The target is a bacterial RNA-binding protein, possibly a single domain of a longer chain. The site considered here lies toward its C-terminus and consists mainly of helix, with adjoining loops and a little strand. The binder is a nanobody, numbered sequentially along its chain rather than by an antibody scheme.

Target sequence: MRTVSRMDYQPGCLARSLAGHDKGQYYVILSVDGERALLADGRTRTQGHPKRKNIRHIQVVKNCLVREFPVSDEELYARLKSFVECISGVGER

Starting binder: QVQLQESGGGLVQPGGSLRLSCAASGSTGSFYFTGWYRQTPGNQRELVATIFEGDDIYYADSLKGRFTISRENAENTVYLQMNSLKPEDTAIYYCKYVLPRTPRRYDKYWGQGTQVTVSS

This is the structural model for those sequences.
């Protein structure tokens, strides 16, 4: 899959981990402070218990997955999961 | 319920063009995304192109530049313009609609598929 190639480390964007034990995992960016991002998936990493990663270790793969906050963890997860299933090419039938 | 009807497939020579159409009927409402997938024998369906709500468009890496997805809201129809076709593009092409039902559930609808064959 190809996305817009600009550096869009902004709240609401979908990112994929490039390194660490969570390599390949998807998150929504909640905030960026300097080179550090707070990340959530609405399930394992809720918005109340986000993951912190350096932006060099994540890749933005979709702008504006979540267009406006606040959003529940349930809705955040549902949107993330639906998008990931969409781009995988293996959808439920 | 949503019903999808693809059309526009067929046999074409390498370098040729085809335009696929997917007409949606029924309770289409707002959609999360719509798009095109293709499947070759022995393989999983793979994404070709998709339009998300708000008109964000995504293409598979290998197809960017040769294929264009578009949509006619008033006609509930999504199109795939395929140019510079190669034998590797031979596949069954399926359209898909994904509609939100609840915060936790998205319903997925597939068309029946249309065969595209690129051969001399």
């Amino acid at each position: 899959m190809r996305t817009v190639s600009r550096m869009d480390y902004q709240p609401g964007c979908l990112a994929r981990s490039l390194a660490g034990h969570d390599k390949g995992q998807y998150y929504v960016i909640l905030s960026v402070d300097g080179e550090r991002a707070l990340l959530a998936d609405g399930r394992t990493r809720t918005q109340g218990h986000p993951k912190r990663k350096n932006i060099r270790h994540i890749q933005v793969v979709k702008n504006c997955l979540v267009r406006e906050f606040p959003v529940s963890d349930e809705e955040l997860y549902a949107r993330l999961k639906s998008f990931v299933e969409c781009i995988s090419g293996v959808g439920e039938r | 319920q949503v019903q999808l009807q693809e059309s526009g497939g067929g046999l074409v020579q390498p370098g040729g063009s085809l335009r696929l159409s997917c007409a949606a009927s029924g309770s289409t409402g707002s959609f999360y995304f719509t798009g095109w997938y293709r499947q070759t024998p022995g393989n999983q369906r793979e994404l070709v192109a998709t339009i998300f709500e708000g008109d964000d468009i995504y293409y598979a890496d290998s197809l960017k530049g040769r294929f264009t997805i578009s949509r006619e809201n008033a006609e509930n129809t999504v199109y795939l313009q395929m140019n510079s076709l190669k034998p590797e593009d031979t596949a069954i092409y399926y359209c898909k609609y994904v509609l939100p039902r609840t915060p936790r559930r998205y319903d997925k609808y597939w068309g029946q598929g249309t065969q595209v064959t690129v051969s001399s």

Every structure and binding outcome described here is computed, not measured. All mutations are in the binder, and each variant is made from and compared with the running best. That is initially the starting binder, which has no reliably predicted position on the target.

## Variant 1: positions 59 and 104

With Tyr59 to Leu in CDR2 and Arg104 to Lys in CDR3, the running best is predicted to remain the better binder. The first mutation removes an aromatic ring, and the second preserves a positive charge. Neither design docks convincingly, so contacts cannot explain the difference. The mutations are discarded.

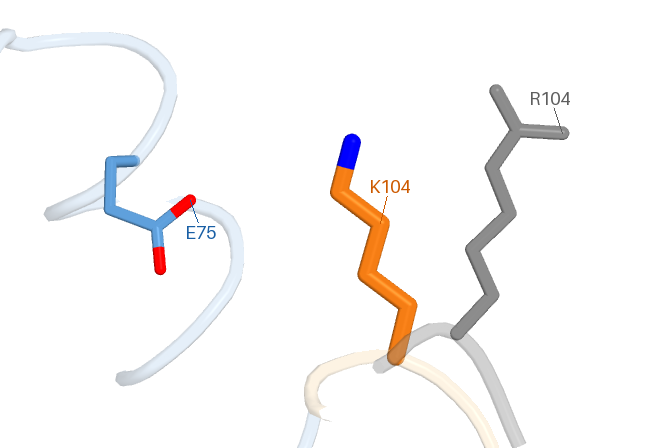
Arg104 to Lys near target Glu75, with the old binder laid onto the new pose, the old side chain gray, the new one orange and target residues blue. Dashes in these pictures mark polar contacts in a single prediction; the description keeps to bonds found in a majority of the models.

## Variant 2: positions 106 and 108

The binder with Tyr106 to Trp and Lys108 to Asn, both in CDR3, is expected to bind less avidly than the running best. A larger ring and one less positive charge leave its placement uncertain, again with no dependable contacts to interpret. The starting binder stays.

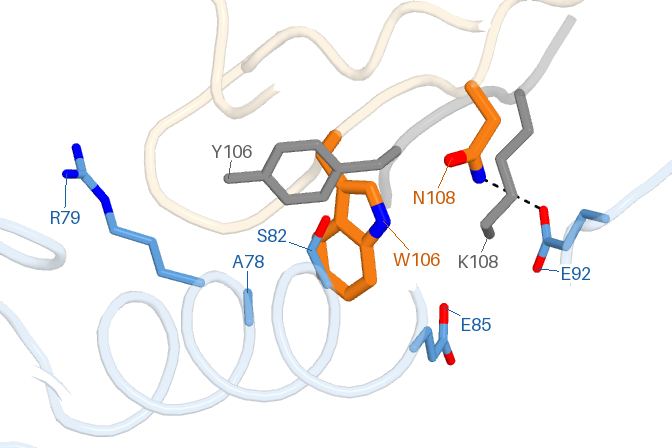
Tyr106 to Trp and Lys108 to Asn, with target Ala78, Arg79, Ser82, Glu85 and Glu92.

## Variant 3: positions 56, 104 and 108

Bearing Asp56 to Ile in CDR2, plus Arg104 to Thr and Lys108 to His in CDR3, the binder is predicted to bind more strongly. A defined interface now appears. Thr104 rests against target Glu74 and Glu75, His108 hydrogen-bonds to target Ser82, and Ile56 grazes target Lys62. The two shorter polar side chains in CDR3 may fit the helix better than long, flexible cations, although no mutation is tested separately. All three enter the running best.

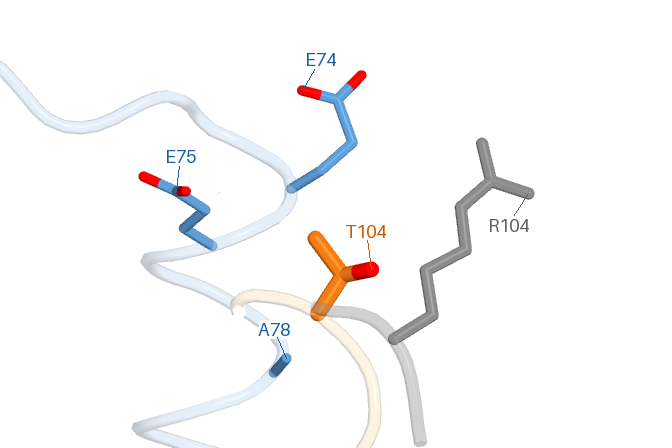
Arg104 to Thr, with target Glu74, Glu75 and Ala78.

## Variant 4: position 56

If Ile56 to Tyr is made, the running best is predicted to be roughly matched as a binder. Where isoleucine only brushes target Lys62, the larger ring lies against both Lys62 and Asn63. However, the hydrogen bond from binder His108 to target Ser82 disappears, which may offset the added packing. Ile56 is retained.

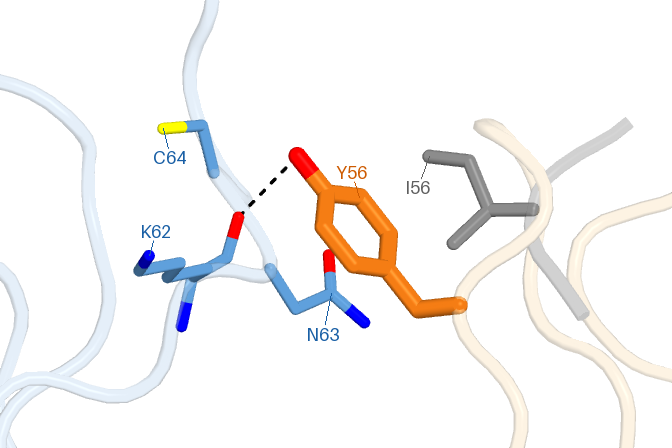
Ile56 to Tyr, with target Lys62, Asn63 and Cys64.

## Variant 5: position 53

The binder with Glu53 to Pro in CDR2 is expected to bind far less avidly than the running best. Glu53 forms salt bridges with target Arg67 and Arg79, and the variant has no credible pose. Proline removes the negative charge that complements these arginines and also restricts the loop backbone, so either effect could be responsible. Glu53 stays.

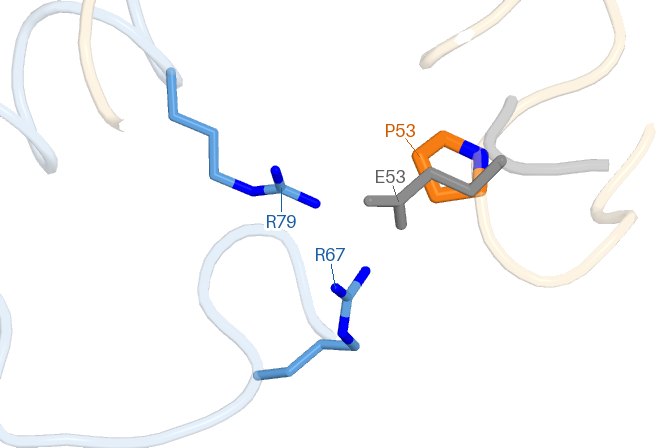
Glu53 to Pro laid onto the earlier design's pose, with target Arg67 and Arg79.

## Variant 6: positions 52 and 58

Bearing Phe52 to Leu and Tyr58 to Ser in CDR2, the binder is predicted to bind much less strongly. In the running best, Phe52 packs against target Phe83, while Tyr58 lightly touches target Arg2, Val61 and Lys62. Without these rings, the binder has no settled placement. Losing the phenylalanine pairing is a plausible cause, but the mutations cannot be separated. Neither is kept.

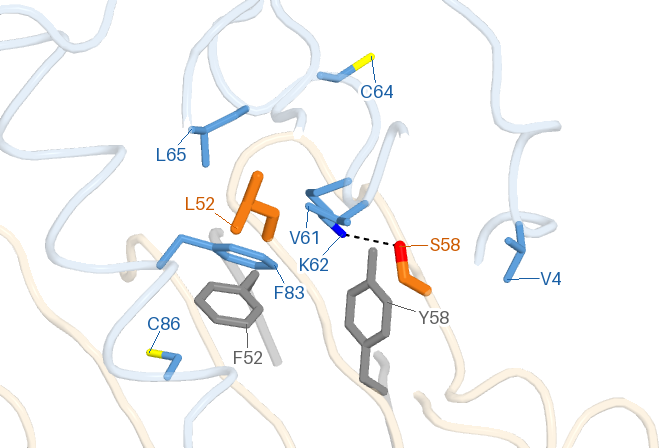
Phe52 to Leu and Tyr58 to Ser, with target Val4, Val61, Lys62, Cys64, Leu65, Phe83 and Cys86.

## Variant 7: positions 32, 58 and 106

If Tyr32 to Val in CDR1 is combined with Tyr58 to Glu and Tyr106 to Glu, the running best is predicted to be much the better binder. Tyr32 covers target Arg79, Ser82 and Phe83 and hydrogen-bonds to the Arg79 backbone. Tyr106 covers target Ala78, Arg79 and Ser82 and also hydrogen-bonds to Arg79, whereas Tyr58 makes only glancing contact. The variant no longer docks reliably, perhaps because so much helix contact is removed at once. It is set aside.

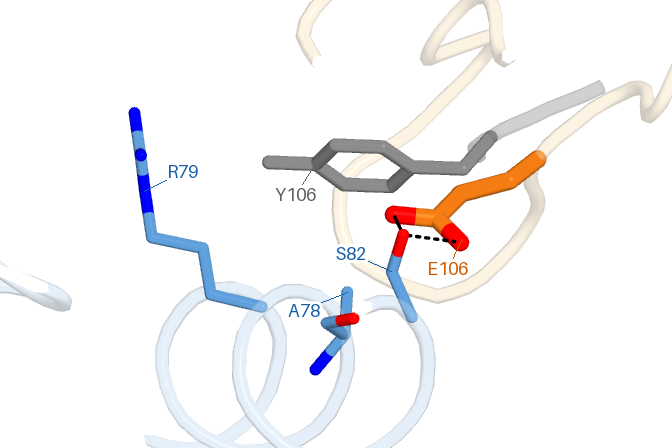
Tyr106 to Glu, with target Ala78, Arg79 and Ser82.

## Variant 8: positions 106 and 108

The binder with Tyr106 to Phe and His108 to Tyr is expected to bind less avidly than the running best. Phe106 preserves the packing on target Ala78, Arg79 and Ser82 but lacks the hydroxyl for the hydrogen bond to Arg79. Tyr108 still hydrogen-bonds to target Ser82, while binder Tyr32 loses contact with Ser82 and Phe83. The rings seem sufficient to hold the pose, though with a looser fit. Both mutations are dropped.

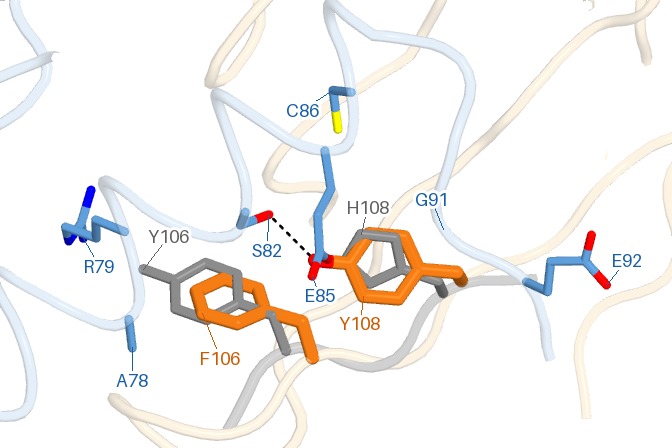
Tyr106 to Phe and His108 to Tyr, with target Ala78, Arg79, Ser82, Glu85, Cys86, Gly91 and Glu92.

## Variant 9: position 32

Bearing the Tyr32 to Arg substitution, the binder is predicted to bind far less strongly. The tyrosine's contacts with target Arg79, Ser82 and Phe83 give way to an uncertain pose. An arginine here would bring positive charge beside target Arg79, making repulsion a likely explanation. The running best is unchanged.

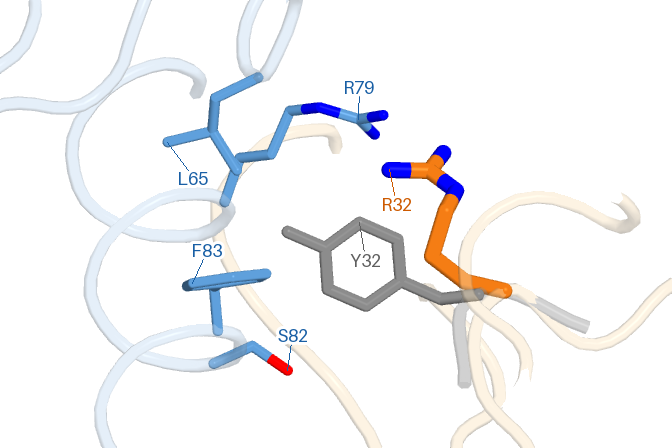
Tyr32 to Arg laid onto the earlier design's pose, with target Leu65, Arg79, Ser82 and Phe83.

## Variant 10: positions 32, 53 and 58

With Tyr32 to Gly, Glu53 to Pro and Tyr58 to Phe, the running best is predicted to stay ahead as a binder. The mutations remove the side chain lying on target Arg79, Ser82 and Phe83, the charge paired with target Arg67 and Arg79, and a peripheral hydroxyl. No dependable pose remains. The decline is smaller than with Glu53 to Pro alone, which the contacts do not explain. None is adopted.

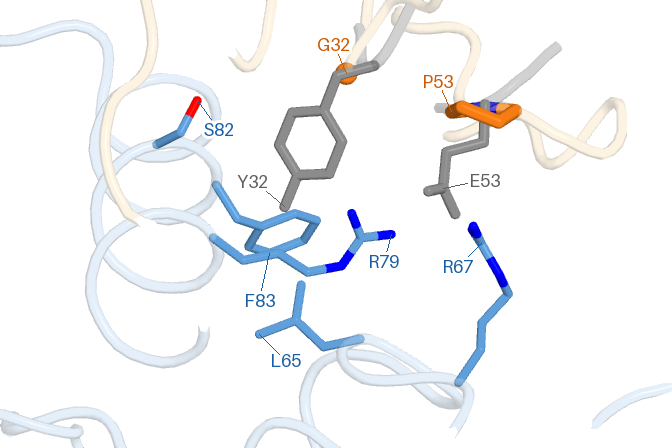
Tyr32 to Gly and Glu53 to Pro laid onto the earlier design's pose, with target Leu65, Arg67, Arg79, Ser82 and Phe83.

## Variant 11: positions 52 and 58

The binder with Phe52 to Leu and Tyr58 to Val is expected to bind much less avidly than the running best. As in variant 6, the ring against target Phe83 and the light contacts of Tyr58 are removed, and docking becomes unreliable. Hydrophobic valine at position 58 does not rescue the pair, consistent with a need for at least one of the original rings. Both rings stay.

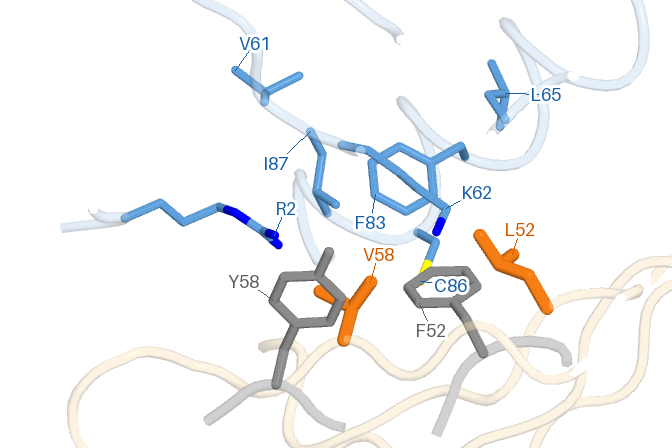
Phe52 to Leu and Tyr58 to Val, with target Arg2, Val61, Lys62, Leu65, Phe83, Cys86 and Ile87.

## Variant 12: position 106

Bearing Tyr106 to Ile, the binder is predicted to bind far less strongly. Isoleucine offers neither the flat face that spans target Ala78, Arg79 and Ser82 nor a hydroxyl to bond with Arg79, and the pose is lost. Because phenylalanine preserves the pose in variant 8, ring shape appears to matter beyond hydrophobicity. Tyr106 is kept.

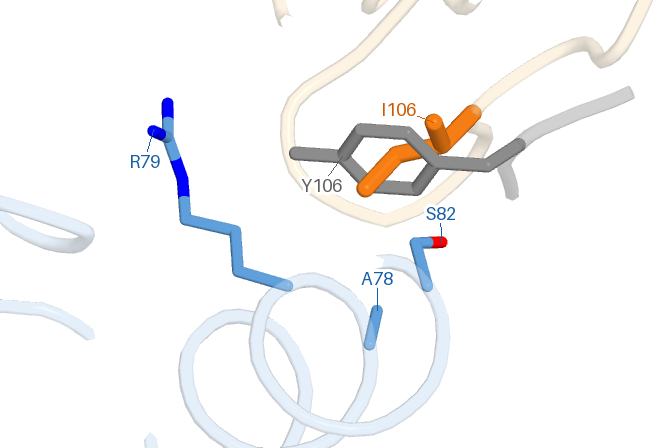
Tyr106 to Ile, with target Ala78, Arg79 and Ser82.

## Variant 13: position 108

If His108 to Gln is made, the running best is predicted to be the better binder by a wide margin. His108 hydrogen-bonds to target Ser82. Glutamine could in principle do the same, yet this variant has no trustworthy placement. Since tyrosine maintains the bond in variant 8, a rigid ring may position the polar group better than a flexible chain. His108 remains.

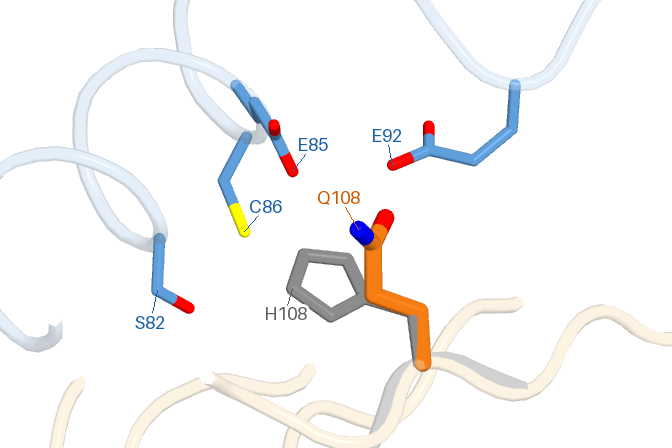
His108 to Gln laid onto the earlier design's pose, with target Ser82, Glu85, Cys86 and Glu92.

## Variant 14: positions 53 and 106

The binder with Glu53 to Arg and Tyr106 to Thr is expected to bind far less avidly than the running best. The first mutation reverses the charge facing target Arg67 and Arg79, and the second removes the ring over target Ala78, Arg79 and Ser82. Either could account for the absence of a defined pose, and both are discarded.

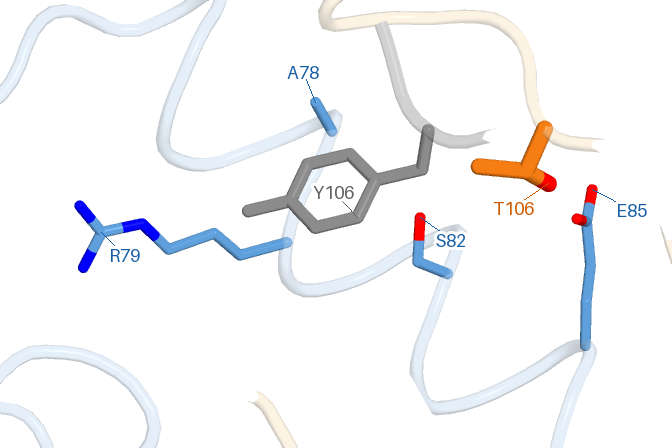
Tyr106 to Thr, with target Ala78, Arg79, Ser82 and Glu85.

## Variant 15: positions 33 and 108

Bearing Phe33 to Leu in CDR1 and His108 to Gln, the binder is predicted to bind much less strongly. Phe33 rests on target Cys86 and His108 bonds to target Ser82, but the variant cannot be placed with confidence. Gln108 alone already produces a large decline, so the effect of Leu33 is unresolved. Neither is carried forward.

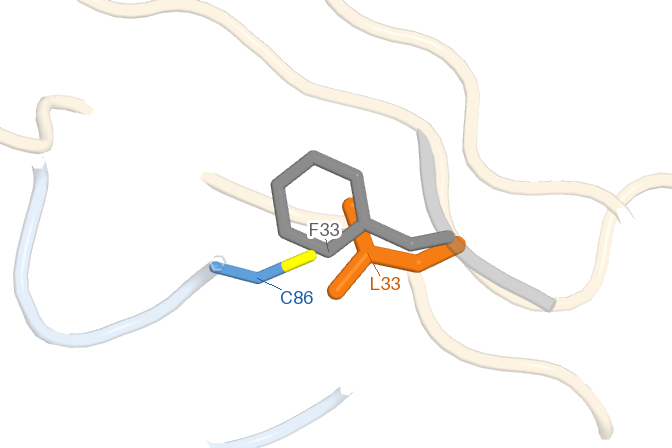
Phe33 to Leu laid onto the earlier design's pose, with target Cys86.

## Variant 16: positions 32 and 100

With Tyr32 to Phe and Pro100 to Arg in CDR3, the running best is predicted to be outperformed as a binder. Phe32 keeps the packing on target Arg79, Ser82 and Phe83 but loses the hydrogen bond to the Arg79 backbone. Pro100 has no consistent target contact, and Arg100 places a like charge near Arg79. These contacts do not explain the gain, nor can either mutation be credited alone. The pair enters the running best.

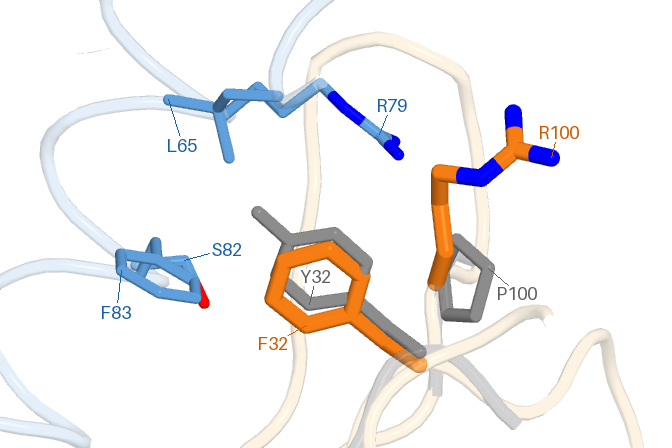
Tyr32 to Phe and Pro100 to Arg, with target Leu65, Arg79, Ser82 and Phe83.

## Variant 17: position 32

The binder with Phe32 to Asp is expected to bind more avidly than the running best. The ring's packing on target Arg79, Ser82 and Phe83 is exchanged for a salt bridge with Arg79. Elsewhere, binder Leu47 gains contact with target Ile87, and binder Phe52 with Arg79. Together with the result for arginine in variant 9, this suggests that complementary charge matters more here than bulk. The aspartate may also ease repulsion between binder Arg100 and target Arg79. This variant becomes the running best.

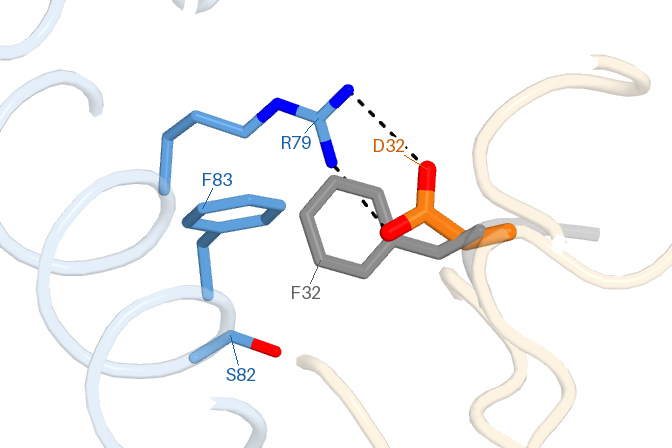
Phe32 to Asp, with target Arg79, Ser82 and Phe83.

## Variant 18: positions 33, 52 and 96

Bearing Phe33 to Met, Phe52 to Gly and Lys96 to Arg in CDR3, the binder is predicted to bind far less strongly. Met33 keeps the contact with target Cys86 and also reaches Phe83. Arg96 likewise stays on Cys86 and adds a hydrogen bond to the backbone of target Glu85, while binder Tyr58 gains contact with target Ile87.

Gly52, however, replaces none of the phenylalanine's packing on target Lys62, Leu65, Arg79 and Phe83. Binder Glu53 also loses its salt bridge to Arg79, and binder Ile57 its contact with Phe83. Removing the ring at position 52 is the likeliest cause, although it is not isolated. The mutations are not kept.

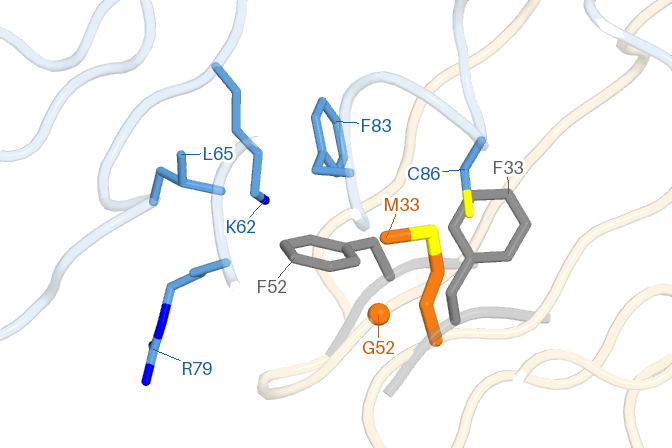
Phe52 to Gly and Phe33 to Met, with target Lys62, Leu65, Arg79, Phe83 and Cys86.

## The resulting design

The best design overall is variant 17, which differs from the start by Tyr32 to Asp, Asp56 to Ile, Pro100 to Arg, Arg104 to Thr and Lys108 to His. It is predicted to bind far better than the starting binder, with a confidently modelled interface.

Final binder: QVQLQESGGGLVQPGGSLRLSCAASGSTGSFDFTGWYRQTPGNQRELVATIFEGDIIYYADSLKGRFTISRENAENTVYLQMNSLKPEDTAIYYCKYVLRRTPTRYDHYWGQGTQVTVSS

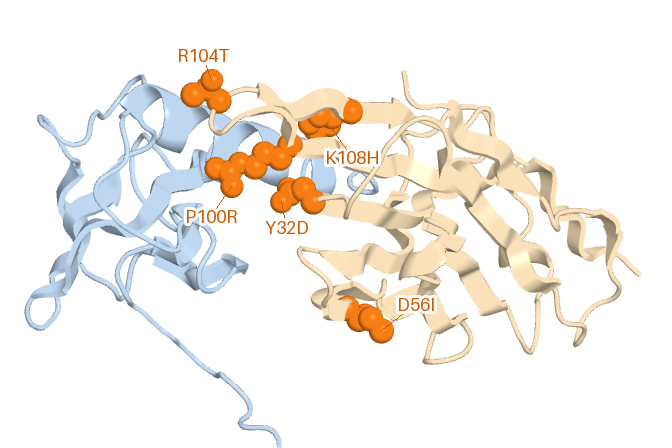
The whole final complex, with the target pale blue, the binder pale orange and side chains that differ from the start as orange spheres.

## What the target favors

The predictions favor negative charge around target Arg79. Binder Asp32 pairs with it, and Glu53 bridges both it and target Arg67. The nearby acidic patch takes different partners: binder Arg100 forms a salt bridge with target Glu75 in the final model, despite remaining close to Arg79, while Pro103 packs on Glu75 and Thr104 on Glu74 and Glu75.

The predictions also favor rings along the helix. Binder Tyr106 spans target Ala78, Arg79 and Ser82, and His108 both packs on and hydrogen-bonds to Ser82. Phe52 lies against target Lys62, Leu65, Arg79 and Phe83, with Ile57 also touching Lys62 and Phe83. Farther along, binder Phe33 and Lys96 rest on target Cys86. The framework contributes through Tyr37, bonded to the Cys86 backbone, and Leu47, packed on target Ile87, though neither is varied.

The clearest changes to avoid, each tested alone, are arginine at binder position 32, proline at 53, isoleucine at 106 and glutamine at 108. Smaller side chains at 52 and a positive charge at 53 also accompany large predicted losses, but only in combinations. Extra bulk at position 56 adds contact without improving predicted binding.